# Side-chain changes in a minibinder against a frog RGS protein

The surface covered by this binder, on an RGS domain-containing protein from Anura (frogs and toads), had two parts. A helix near the target's N-terminus offered a largely hydrophobic face ending in charged residues, while neighbouring helices and loops formed a mixed polar and nonpolar patch.

Target sequence: MAFVCTRAKELHASIVTLLHKVELERSFVTSVWYRRKFKTSASQKDILRWNESFSQLLRNKEGRCTFHTFLQSEFSEENLEFWEACEEYKCTRSEKSLPIKAQGIFQKFLKIGAPKEVNIDHQTRDLTYQQMSHPSKSCFDVAQEQARILMEKDSYPRFLKSTVYKELLRQSSLRTVKLCLTRGES

Starting binder, 90 residues: SARERRFFVNNFLKRYRKALPALYRLLPEDREALREARRRGGRSGAAEARRLEARIALVERYIRELKEVIADMERQDRELAAEIAREEAQ

The binder's first helix ran across both parts, and its second lay along the target's N-terminal helix. All structures were predicted, and each outcome reflects a computer model's assessment of the interface rather than a measurement. Each change was made to the working design, the best so far, and compared with it.

## R15→V

Valine at this first-helix position left the score about level. Arginine had formed salt bridges with target E74 and D154, but also sat near the positive target R158; valine touched only target H12. Relief from repulsion may have offset the lost attraction.

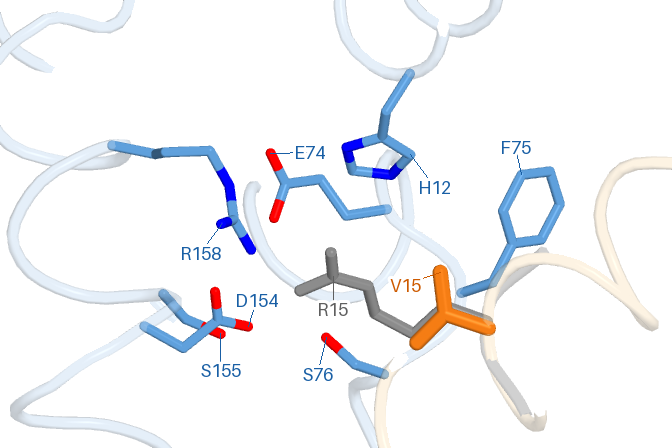
R15→V near target H12, E74, D154 and R158, with the old side chain gray, the new one orange and target residues blue. These views use one predicted model apiece and draw its polar contacts as dashes; only those that persist from model to model count as bonds in the text.

## N10→S

The score hardly distinguished this design from the starting one. Asparagine and serine both merely grazed target N119 from the first helix, so there was probably little to gain or lose.

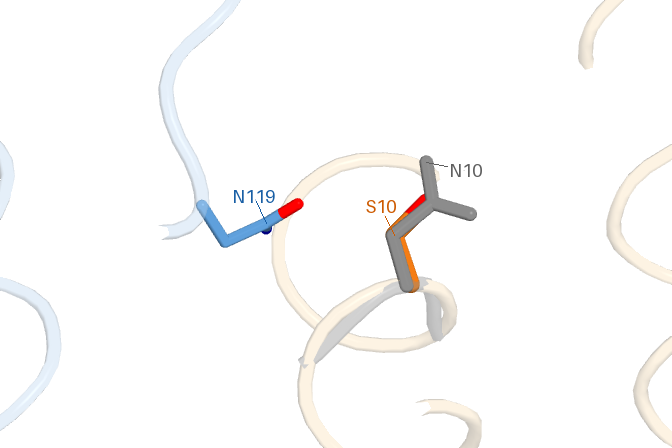
N10→S beside target N119.

## N11→T

Threonine was comparable to asparagine by the score. Both rested against target N119 and L150, but the hydrogen bond from this first-helix position moved from target D154 to N119, plausibly an even trade.

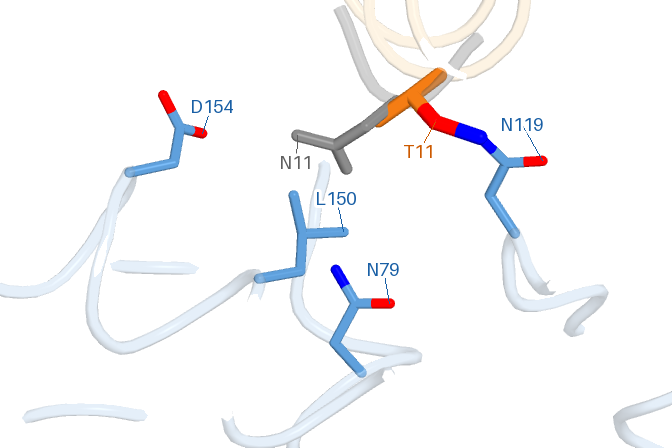
N11→T with target N79, N119, L150 and D154.

## Y16→F

Removing this first-helix hydroxyl made no appreciable difference to the score. The hydrogen bond to the backbone of target A8 disappeared, while the ring still lay against target A8 and H12, suggesting that the bond was dispensable.

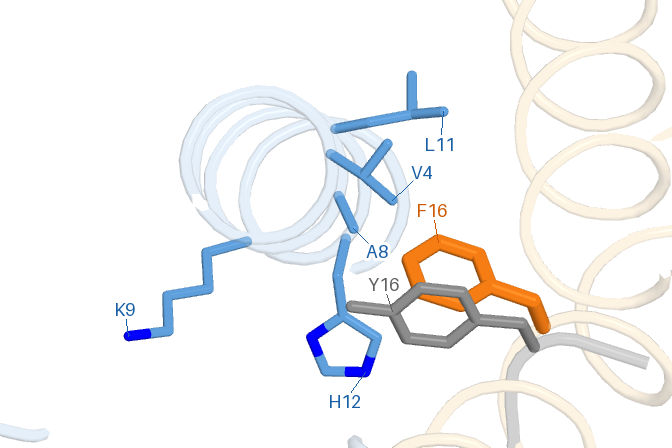
Y16→F with target V4, A8 and H12.

## K18→V

This design was inferior by the score. Lysine, on the first helix, had both leaned on target F75 and formed a salt bridge with target E78. Valine kept only the nonpolar contact, so the missing charge pair was the likely cost.

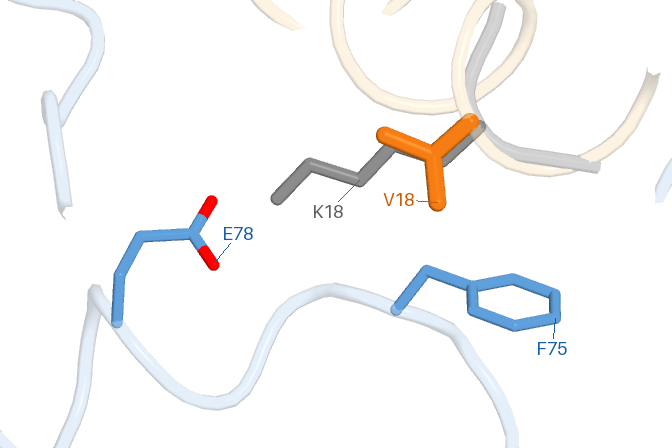
K18→V beside target F75 and E78.

## D30→Y

By the score, tyrosine was inferior to aspartate late in the first helix. A salt bridge with target R26 gave way to a glancing contact with target V22. Binder L26 and E29 also lost contacts with that arginine, suggesting that aspartate had helped hold it in place.

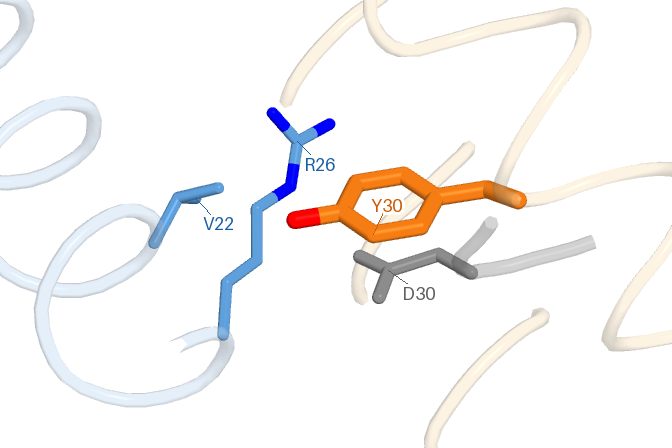
D30→Y near target V22 and R26.

## E68→I

The result was roughly a tie. Glutamate on the second helix had only brushed target R7, and isoleucine found no lasting partner, consistent with a peripheral position. The starting sequence remained the working design.

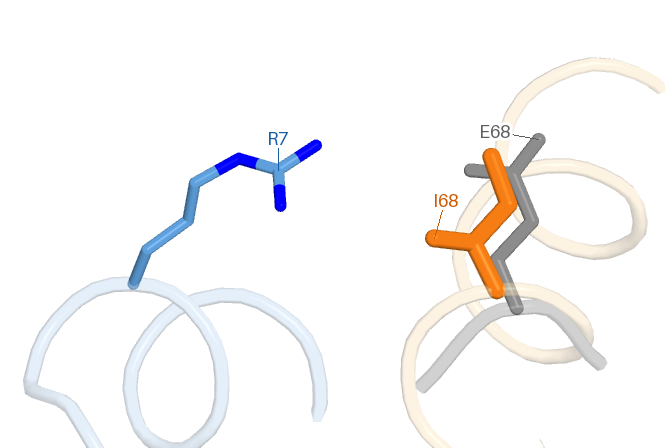
E68→I near target R7.

## F7→W

Tryptophan scored on a par with phenylalanine and was not kept. The larger first-helix ring retained contacts with target N119, I120 and L150, reached target Q146 and I149, and added a hydrogen bond to the N119 backbone. Broader contact did not translate into stronger predicted binding.

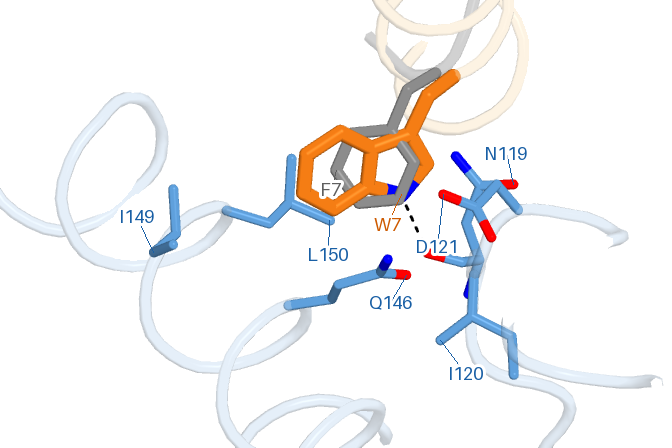
F7→W among target N119, I120, Q146, I149 and L150.

## V9→L

Leucine was superior by the score and entered the working design. Valine, on the first helix, had scarcely reached target F3, and leucine had no persistent target contact. Binder F12 gained a contact with target K9, but the contacts did not clearly explain the improvement.

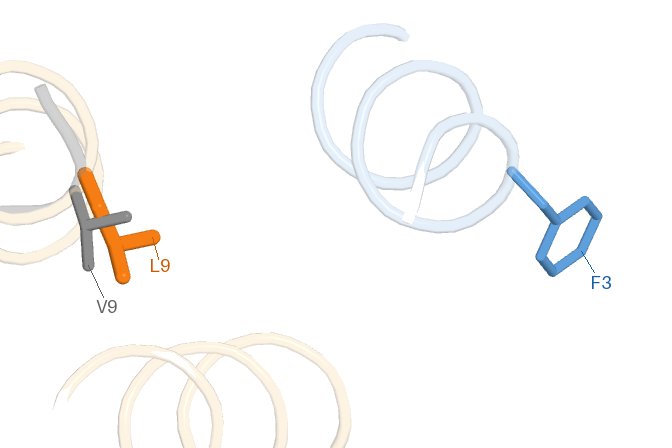
V9→L near target F3.

## V69→F

Enlarging this second-helix residue gave a design inferior by the score. Valine had sat against target A8; phenylalanine also reached target R7 and L11, while binder L58 lost touch with target L18. The bulk may have disturbed how the helices fitted together.

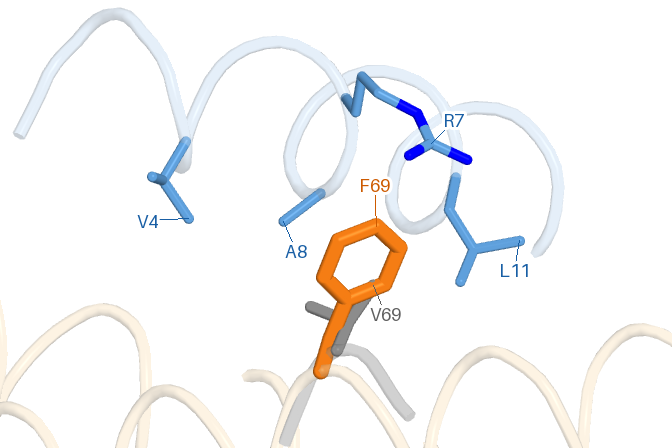
V69→F with target R7, A8 and L11.

## R55→W

Tryptophan proved far inferior by the score. From the second helix, arginine had touched target V22 and formed a salt bridge with target E25. The ring covered target L18 and V22, but that bridge vanished, as did the one from binder R51 to E25. Hydrophobic contact apparently could not replace the charge pairing.

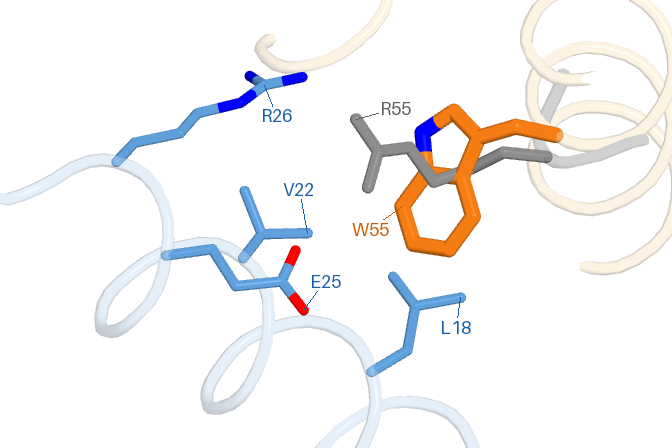
R55→W with target L18, V22, E25 and R26.

## K14→H

The score placed histidine as inferior to lysine. In the working design, this first-helix lysine had a salt bridge with target E78 and a hydrogen bond to the backbone of target E117. Histidine hydrogen-bonded to both but, being mostly neutral, probably offered the glutamate less attraction.

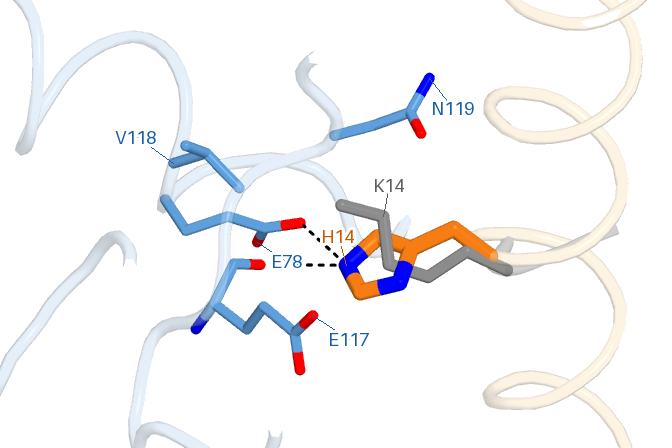
K14→H beside target E78 and E117.

## F12→Q

This design was superior by the score, and Q12 was carried forward with L9. Phenylalanine on the first helix had pressed against target K9 and D154. Glutamine instead touched target V4 and hydrogen-bonded to D154, while binder R15 gained hydrogen bonds to target H12 and the backbone of target E74. An amide likely suited the nearby carboxylate better than a nonpolar ring did.

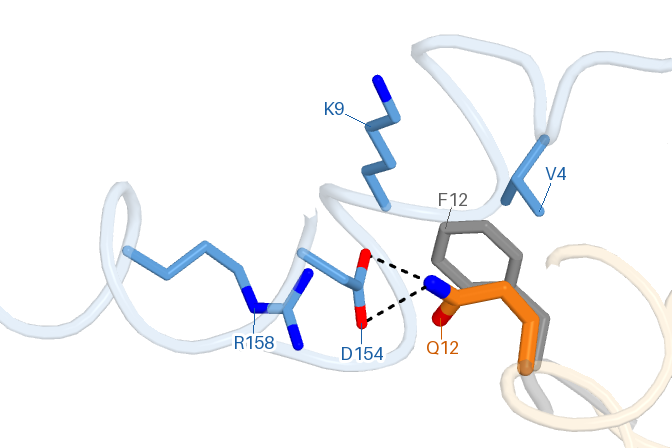
F12→Q with target V4, K9, D154 and R158.

## F8→L

Here leucine was inferior by the score. Phenylalanine had stretched from the first helix to target L150 and K153, whereas leucine made no stable target contact. Hydrophobicity without the ring's reach seemed insufficient.

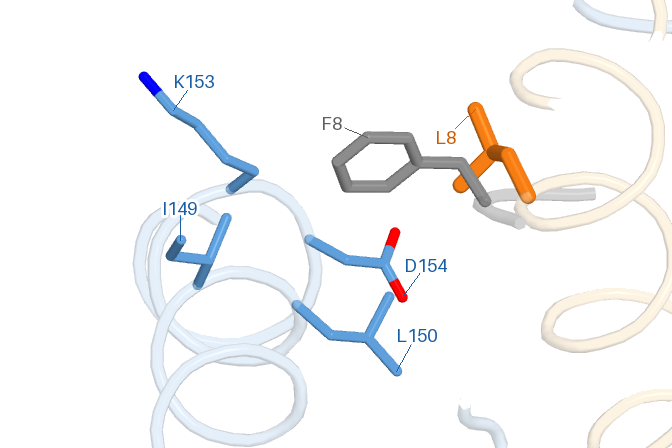
F8→L near target L150 and K153.

## Y62→V

By the score, this change produced a far inferior design. Tyrosine on the second helix had spanned target L11, S14, I15 and L18; valine reached only I15. Nearby binder residues picked up contacts with target L11 and L18, but apparently could not make up for the ring.

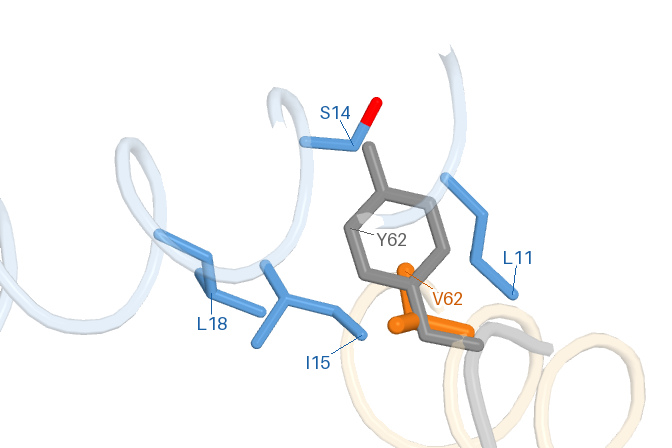
Y62→V against target L11, S14, I15 and L18.

## N11→H

Histidine was superior by the score and joined L9 and Q12 in the working design. Asparagine had by then been hydrogen-bonding to target N79 and D154. Histidine gave up the N79 bond but kept the other, stayed against target N119 and L150, and added packing against D154. Both covering and bonding to that aspartate may explain a gain that threonine, tested in an earlier background, had not delivered.

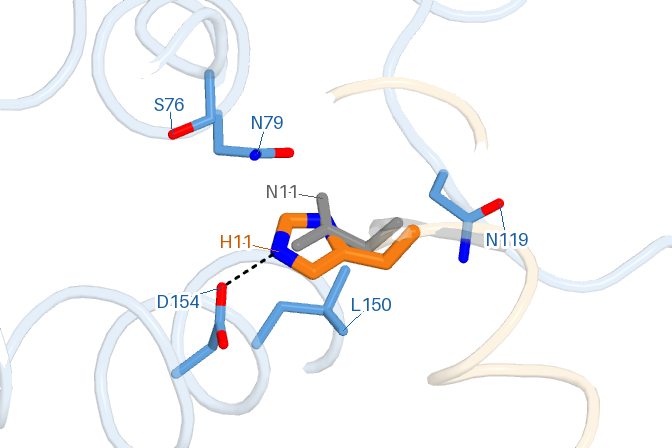
N11→H with target N79, N119, L150 and D154.

## Y16→L

The leucine design was far inferior by the score. Tyrosine had contacted target V4, A8 and H12 and hydrogen-bonded to the A8 backbone; leucine retained only H12. Since phenylalanine had been tolerated earlier, the loss of the ring probably mattered more than that of the hydroxyl.

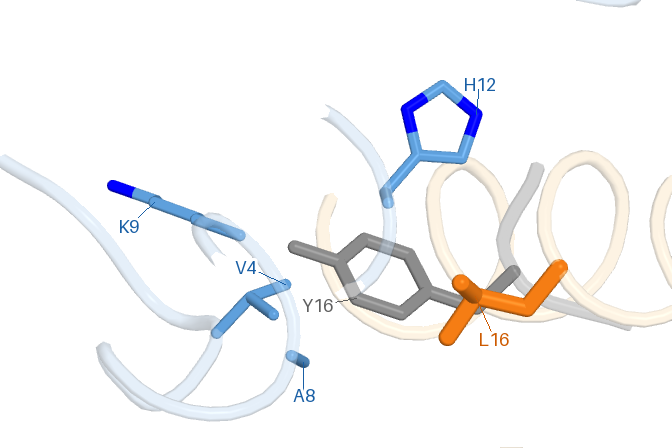
Y16→L with target V4, A8 and H12.

## The design with V9→L, F12→Q and N11→H

The best design of the series carried these three changes. It was far superior to the start by the score, and its interface was predicted with confidence.

Final sequence: SARERRFFLNHQLKRYRKALPALYRLLPEDREALREARRRGGRSGAAEARRLEARIALVERYIRELKEVIADMERQDRELAAEIAREEAQ

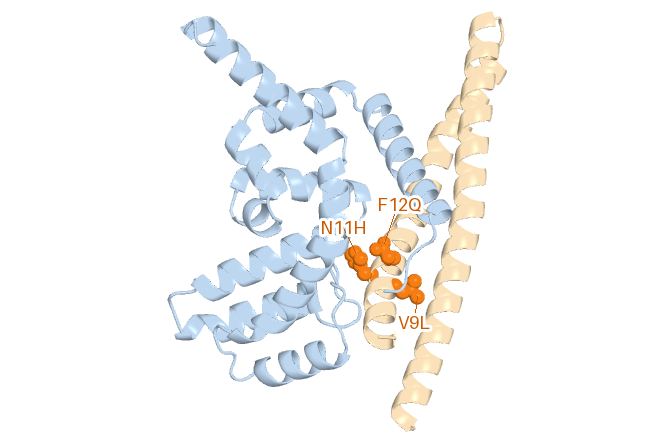
The whole final complex, with the target pale blue, the binder pale orange and the side chains of binder L9, H11 and Q12 as orange spheres.

## What this target wants from a binder

The predictions favored aromatic rings at binder positions 16 and 62, against the target's N-terminal helix, and at position 8, against target L150 and K153. Smaller aliphatic replacements were costly, especially at 16 and 62. Extra bulk was no general remedy: valine was preferred to phenylalanine at 69, and tryptophan brought no advantage at 7.

Around target D154, the model favored side chains that could both pack and hydrogen-bond, namely histidine at binder position 11 and glutamine at 12. It also preferred leucine to valine at 9, for reasons the contacts left unclear.

Finally, the predictions favored complementary charges: binder K14 and K18 near target E78, binder D30 facing target R26, and binder R55, alongside R51, facing target E25. Of the salt-bridging residues tested, only binder R15, which also lay near a like charge, was replaced without penalty. For predicted binding, the changes to avoid were those that removed the other tested charge pairs or the rings at 8, 16 and 62, even when new contacts appeared in exchange.